The binder covered a patch at the amino-terminal end of ribosomal protein uL29 from Kosmotoga olearia, a component of the large subunit. This surface took in the start of the chain, a short loop and the adjoining helical faces, where hydrophobic side chains lay among charged ones.

Target sequence: MKATELQKFTDEELKQMLDDLKRKLMDLRFQLEMNKLTNTSQIKFVKRDIARIKTILRGRELGVRR

Starting antibody Fv: VH: QVQLVQSGAEVKKPGASVKVSCKASGYTFTRHFMHWVRQAPGQGLEWMGRIVPDDGKTKYAPRLQDRVTMTRDTSTSTVYMELSSLRSEDTAVYYCARGSEESIFTIDVWGQGTTVTVSS VL: DVVMTQSPLSLPVTLGQPASISCKSSQSLDFLSGYYRLNWFQQRPGQSPRRLIYKVSNRASGVPDRFSGSGSGTDFTLKISRVEAEDVGVYYCMQSIVGPWTFGQGTRLEIK

This is the structural model for those sequences.
Amino acid sequence: MKATELQKFTDEELKQMLDDLKRKLMDLRFQLEMNKLTNTSQIKFVKRDIARIKTILRGRELGVRR
Amino acid sequence: QVQLVQSGAEVKKPGASVKVSCKASGYTFTRHFMHWVRQAPGQGLEWMGRIVPDDGKTKYAPRLQDRVTMTRDTSTSTVYMELSSLRSEDTAVYYCARGSEESIFTIDVWGQGTTVTVSS
Amino acid sequence: DVVMTQSPLSLPVTLGQPASISCKSSQSLDFLSGYYRLNWFQQRPGQSPRRLIYKVSNRASGVPDRFSGSGSGTDFTLKISRVEAEDVGVYYCMQSIVGPWTFGQGTRLEIK
């Protein structure tokens, strides 16, 4: 959950997590449009996790961390 | 067909080292992580660590970190696991196991296992 | 380390009857808003393990549909809807999100 825990993963692991979370987000949005989503705060948490992973990967791409 | 073929059984004395090989075939060697998992006689499974064949980076289980070394040779599609300072509790079957391409958080193919016996 | 606890450790089952194996983790595996990496493996007598289930409920290729996985949080279950003779062996759960990866102690399935 915390950003510091995410830093322990490799780029390949983070990219896999990112792909999975993007898929989950699309599914949650579909459930919301169909009025079937009971816990709408899930969308906020998934978006936050996606943003955290993207920030870590972006920082690594700039050559600051290997 | 995807195959992981391991080196043969070994008998070692306490304090020695063992190096087990695992030759991969039937797939692109550098696109899959390789894990090592061991199983003591009559016991469950213990994850030892993994190597990324493309760049050679490793992660080891903290309990074994001081004694285990994993390497690879991309020209022969072979990974190696070396365990040093052997103890009798290291007696086990050692498996190499391929990480899945579609999910790097799982193991999809296992080698045949290599029995390592540590006896005084 | 995350401890994975299986129950029962020994499971005698009559052919054709259902079987259920529980796997409990010492901490929640909900790492990224329900991002679970919980796996199930089967080890037949004298053989290497083979993958049955990954991501809690996804069957691996070639695994019969009588096998199913479920669960969340700390509680996970493998079910076999109708046990067949070929299902004899030891079943292991494994968590693969919190390092180091850890296995349950195994459940031995036997035909009674």

All structures and rankings here came from computer prediction, and none was measured in the lab. Numbering runs sequentially along each chain. Binder residues are marked heavy or light, and all others belong to the target.

## Light F31Y + R37Y

The light F31Y + R37Y design, with both edits in CDR-L1, ranked better than the start and became the working design. The starting antibody could not be placed reliably on the target, so there were no old contacts to compare. Now light Tyr31 lay against Met1 and Glu5, while light Tyr37 rested on Met17 and Asp20 and hydrogen bonded to the latter. Tyrosine plausibly suited a spot where a methionine adjoined a carboxylate, but this comparison could not divide the credit between the edits.

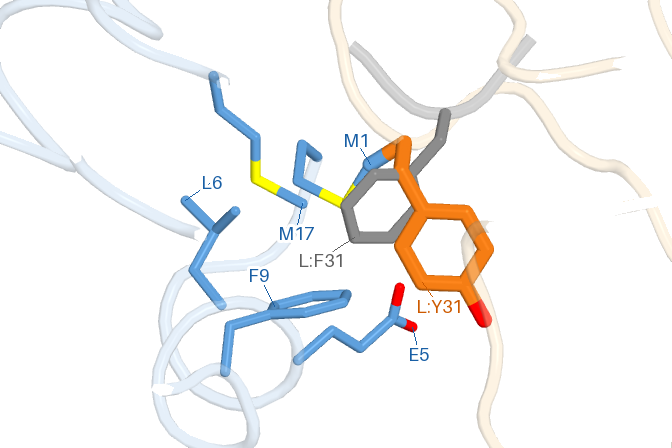
Light F31Y is shown with the old side chain in gray, the new one in orange, and target residues including Met1, Glu5 and Phe9 in blue. The close-ups each come from a single predicted structure, whose polar contacts are dashed; the text goes by what most predictions agree on, which may be fewer bonds.

## Light S33A

Light S33A, in the same loop, left the ranking about level and was not kept. Light Ser33 had packed against Phe45 and Val46, hydrogen bonding to Asp49 and the Phe45 backbone. Alanine retained the packing and a bond from its own backbone to Asp49. The hydroxyl seemed dispensable, although new contacts elsewhere, including light Tyr35 with Leu21, may have offset its loss.

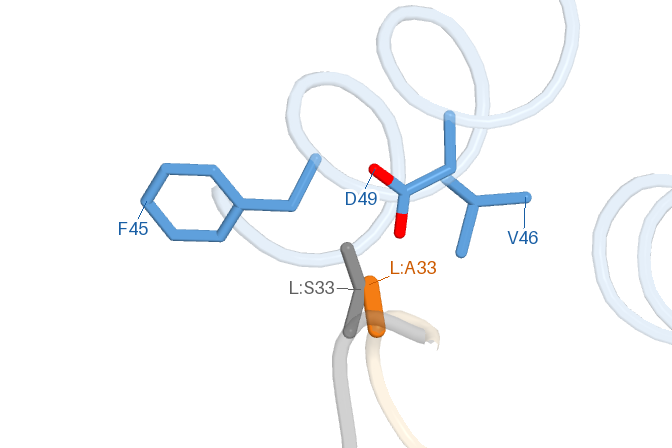
Light S33A is shown beside the target's Phe45, Val46 and Asp49.

## Light Y31I + S33A

Combining light Y31I + S33A also made little difference to the ranking, so the working design stood. Light Ile31 stayed on Met1 but exchanged Glu5 for Phe9, a natural partner for an aliphatic group. Light Ala33 held on to Phe45 and its backbone bond to Asp49. In this setting, neither hydroxyl appeared essential.

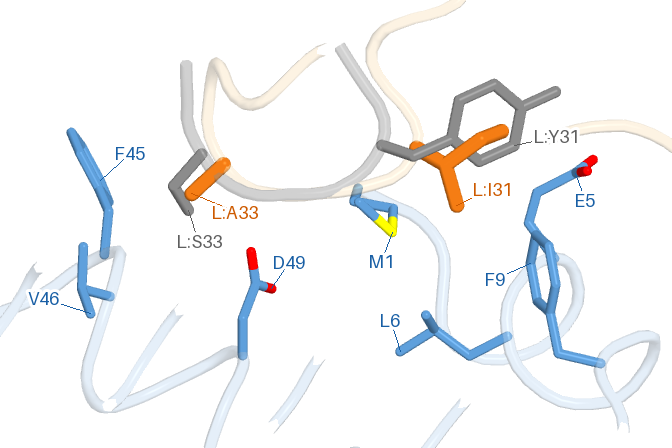
Light Y31I + S33A is shown with target residues including Met1, Phe9, Phe45 and Asp49.

## Light Y35R

With light Y35R, further along CDR-L1, the design ranked about the same and was set aside. Light Tyr35 had spanned Asp20 and Lys24, whereas arginine touched only Lys24. The added positive charge formed no salt bridge with Asp20, and the tie suggested that the ring had contributed little.

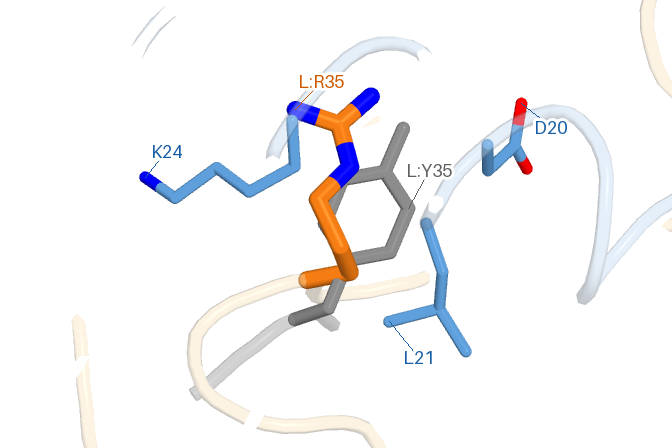
Light Y35R is shown near the target's Asp20, Leu21 and Lys24.

## Light S33N

Light S33N probably ranked worse and was not adopted. Asparagine still met Phe45 and Val46 and hydrogen bonded to Asp49 through its side chain. However, it lacked serine's bond to the Phe45 backbone and the bond from its own backbone to Asp49, and light Tyr37 lost its packing against Met17 and Asp20. The amide may have nudged the loop out of place.

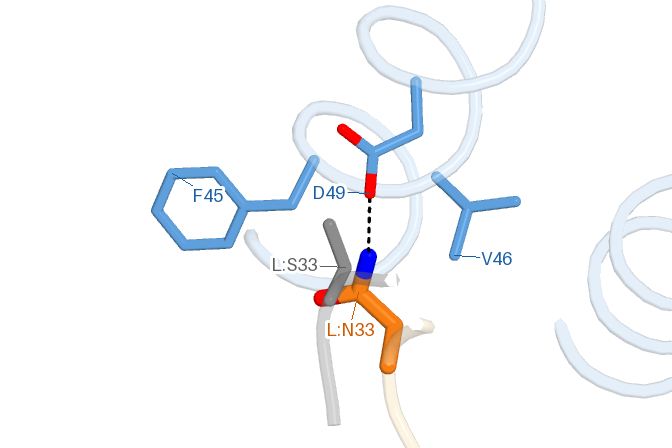
Light S33N is shown with Phe45, Val46 and Asp49 of the target.

## Light Y35L

The light Y35L design ranked far better and took over as the working design. Where tyrosine had lain across Asp20 and Lys24, leucine settled against Asp20 and Leu21, trading a charged neighbour for a hydrophobic one. A compact, branched side chain probably fitted this helical face more snugly. Merely reaching Leu21 seemed insufficient, since tyrosine had done so in the light S33A design without benefit.

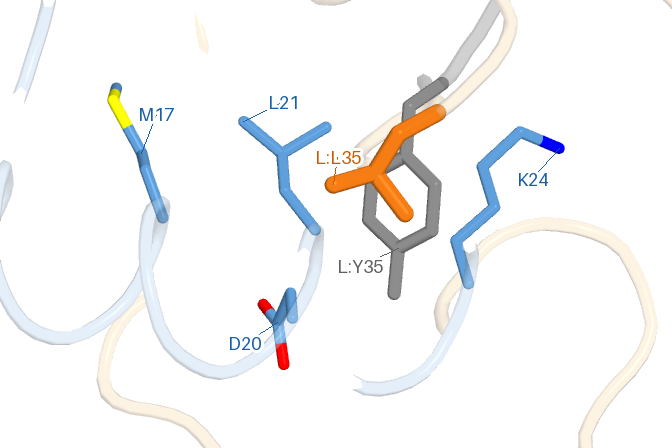
Light Y35L is shown against the target's Met17, Asp20, Leu21 and Lys24.

## Light S33A with light Leu35

Repeated on this background, light S33A again ranked about level, and serine stayed. Alanine gave up the hydroxyl's hydrogen bonds but preserved the packing against Phe45 and Val46 and the backbone bond to Asp49. This supported the idea that the main chain mattered more here than the side chain.

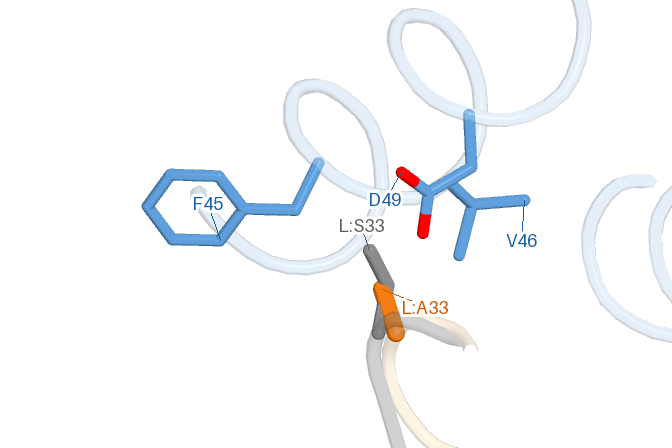
Light S33A is shown among the target's Phe45, Val46 and Asp49.

## Light G34F

Light G34F produced no clear change in rank and was not carried forward. This CDR-L1 glycine had only grazed Lys24. Phenylalanine reached Gln42 and Phe45, and its backbone hydrogen bonded to Lys24. Meanwhile light Tyr31 shifted from Met1 to Lys8, and light Ser33 lost its bond to Phe45, so gains and losses may have cancelled.

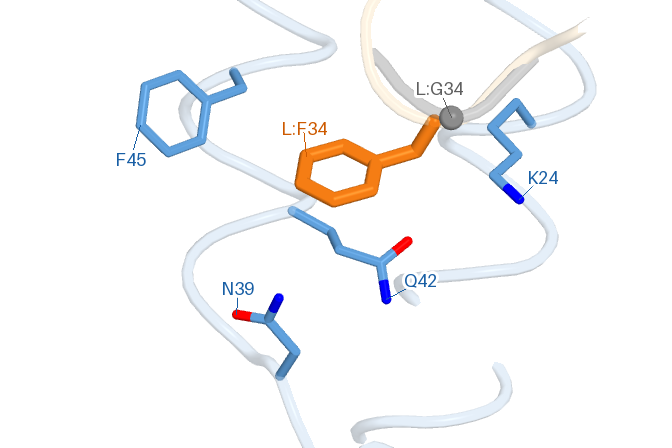
Light G34F is shown with the target's Lys24, Asn39, Gln42 and Phe45.

## Light Y37E

With light Y37E, the design ranked far worse and was discarded. Light Tyr37 had covered Met17 and Asp20 and hydrogen bonded to Asp20, but with glutamate the complex had no dependable arrangement. The likely cause was the loss of the ring together with a negative charge facing Asp20. The start, with arginine here, had been similarly unsettled, suggesting that opposite charge alone was no substitute for tyrosine.

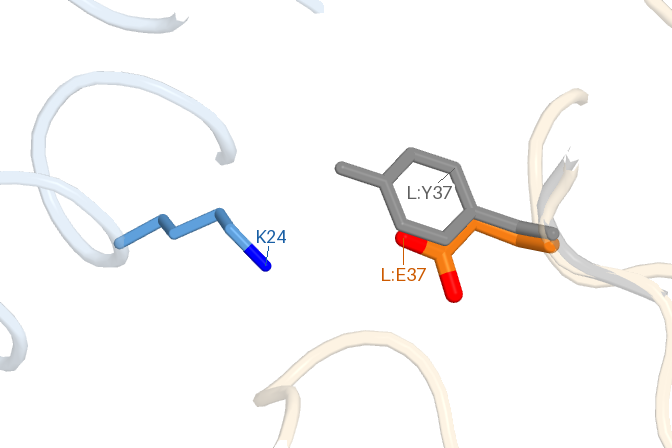
Light Y37E is shown near the target's Lys24, with the old binder laid onto the new pose.

## Light L35N

Light L35N ranked worse, and leucine was retained. Asparagine remained against Asp20 but no longer touched Leu21, and light Tyr37 came off Met17. Because asparagine is close to leucine in size but polar, the result pointed to hydrophobic character as part of leucine's advantage.

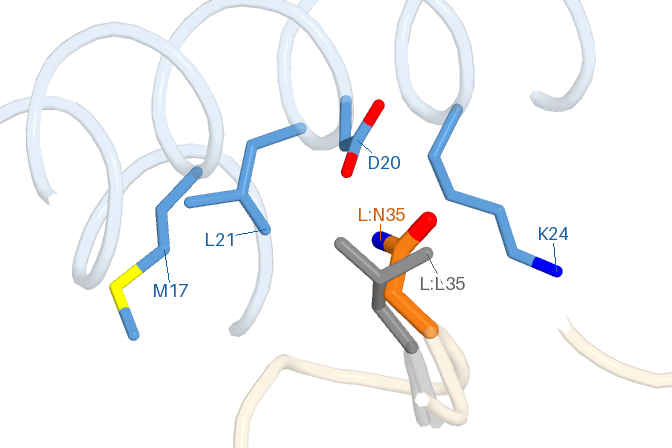
Light L35N is shown beside Met17, Asp20, Leu21 and Lys24 of the target.

## Light S33Y

The light S33Y design ranked roughly even with the working design and did not replace it. Tyrosine added Met1 and Gln42 to serine's packing partners, Phe45 and Val46, but of the hydrogen bonds it kept only the one from its backbone to Asp49. Light Tyr31 also moved off Met1. There was evidently room for a ring, though filling it brought no net gain.

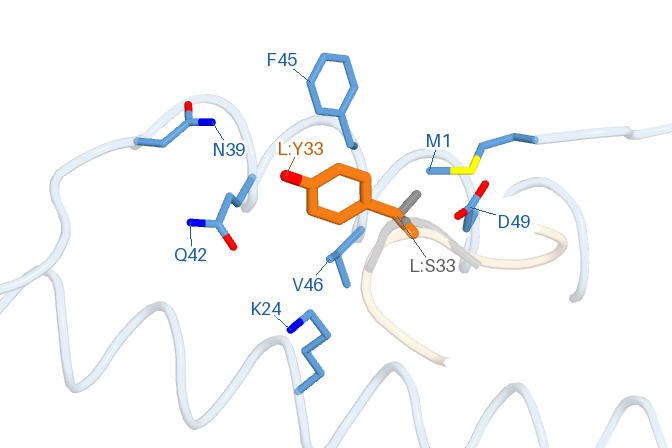
Light S33Y is shown with target residues including Met1, Gln42, Phe45, Val46 and Asp49.

## Light L32I

Light L32I, another CDR-L1 edit, ranked slightly worse and was dropped. Isoleucine kept leucine's contacts with Met17 and Leu21 and added Met1. On either side, however, light Tyr31 lost its backbone bond with Met1 and light Ser33 its bond to Phase45's position, the Phe45 backbone. Branching nearer the main chain may have distorted the loop a little.

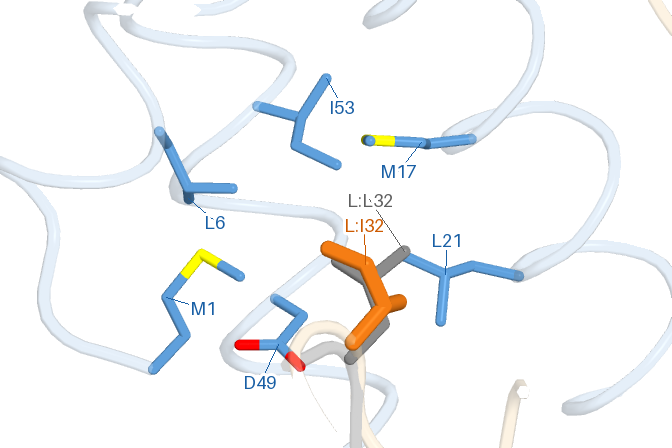
Light L32I is shown amid target residues including Met1, Met17 and Leu21.

## Heavy E102D

Heavy E102D, in CDR-H3, ranked better and was carried into the working design. Glutamate and aspartate alike only brushed Gln16, so direct contacts did not explain the gain. Elsewhere, heavy Lys59 acquired a hydrogen bond to the Lys8 backbone, and heavy Phe105 reached Phe9. The shorter side chain may have helped seat the heavy chain, although both contacts had also appeared in designs that ranked lower.

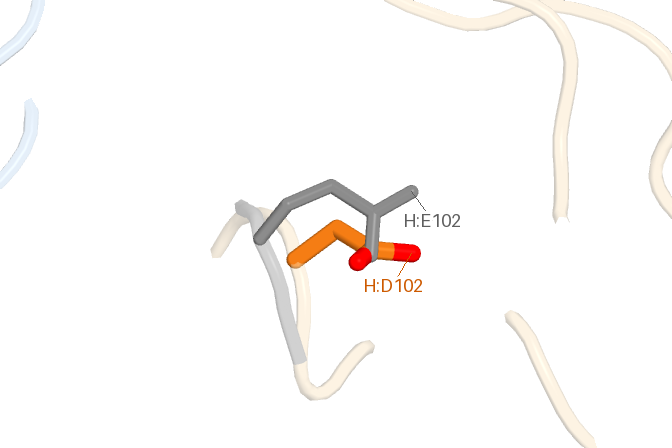
Heavy E102D is shown with no target residue close enough to be drawn.

## Light I97F

Introducing light I97F in CDR-L3 gave a design that ranked worse, so isoleucine stayed. It had touched only Met1, whereas phenylalanine extended to Phe9 and Met17 as well. At the same time heavy Phe105 lost Phe9, heavy Lys59 lost its bond to Lys8, and light Tyr31 stopped packing against Met1. The larger ring seemed to compete for surface that its neighbours already covered.

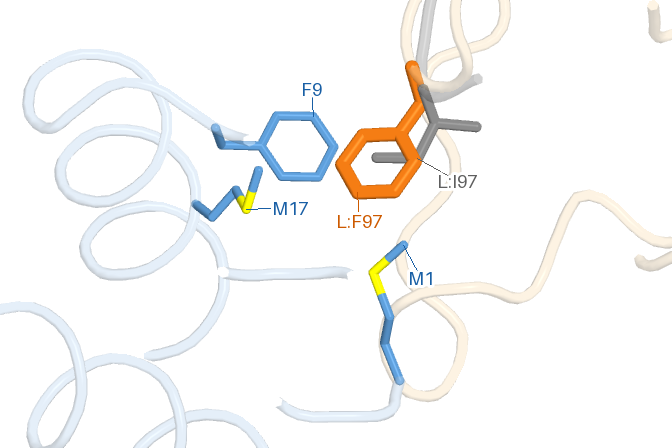
Light I97F is shown with the target's Met1, Phe9 and Met17.

## Light Y31I + S33A with light Leu35 and heavy Asp102

On this background, light Y31I + S33A ranked worse and was not kept. Light Ile31 preserved tyrosine's packing and backbone bond with Met1, while light Ala33 lost the hydroxyl's bonds to Phe45 and Asp49. Light Ile97 also slid from Met1 to Phe9. The contacts did not clearly explain why a previously neutral pair now carried a cost, and neither edit could be blamed alone.

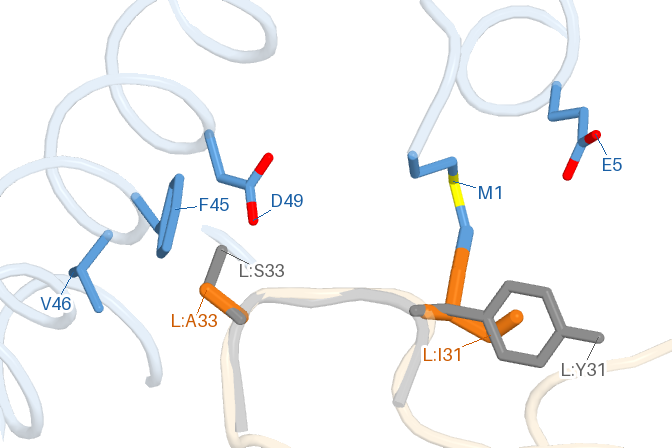
Light Y31I + S33A is shown beside the target's Met1, Glu5, Phe45, Val46 and Asp49.

## The best design and what the predictions favored

The best design combined light F31Y + Y35L + R37Y with heavy E102D. It ranked far better than the start, and its interface was predicted with confidence.

Its sequence: VH: QVQLVQSGAEVKKPGASVKVSCKASGYTFTRHFMHWVRQAPGQGLEWMGRIVPDDGKTKYAPRLQDRVTMTRDTSTSTVYMELSSLRSEDTAVYYCARGSEDSIFTIDVWGQGTTVTVSS VL: DVVMTQSPLSLPVTLGQPASISCKSSQSLDYLSGLYYLNWFQQRPGQSPRRLIYKVSNRASGVPDRFSGSGSGTDFTLKISRVEAEDVGVYYCMQSIVGPWTFGQGTRLEIK

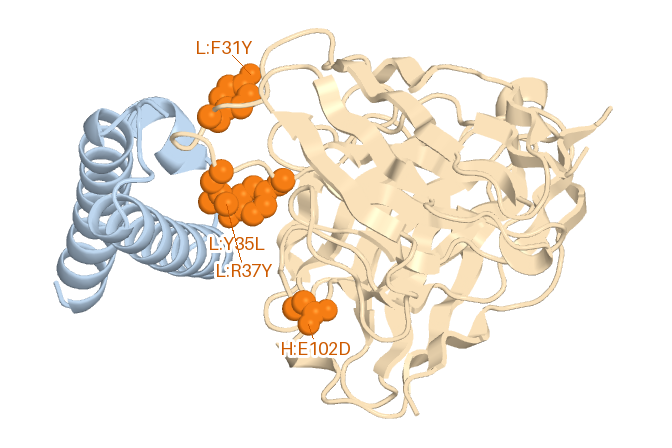
The whole final complex is shown with the target in pale blue, the binder in pale orange, and side chains that differ from the start as orange spheres.

The predictions favored a binder that covered Met17 and Leu21 with well-fitted hydrophobic groups and offered polar partners to Asp20 and Asp49. CDR-L1 did much of this, with tyrosine preferred at light 37, leucine at light 35 and, by a slight margin, leucine at light 32. Light Tyr31 held Met1. Light 33 accepted serine, alanine or tyrosine as single changes, all of which kept the backbone bond to Asp49.

Heavy Ile104 and heavy Phe105 supplied hydrophobic bulk over the stretch from Phe9 to Met17, and light Lys55 formed a salt bridge with Asp20, although none of these was varied. Aspartate was favored over glutamate at heavy 102, for uncertain reasons.

The predictions argued against an acid at light 37, a polar replacement for light Leu35, a bulky ring at light 97 and probably asparagine at light 33. Larger side chains that gained contacts while displacing their neighbours brought no improvement in predicted binding.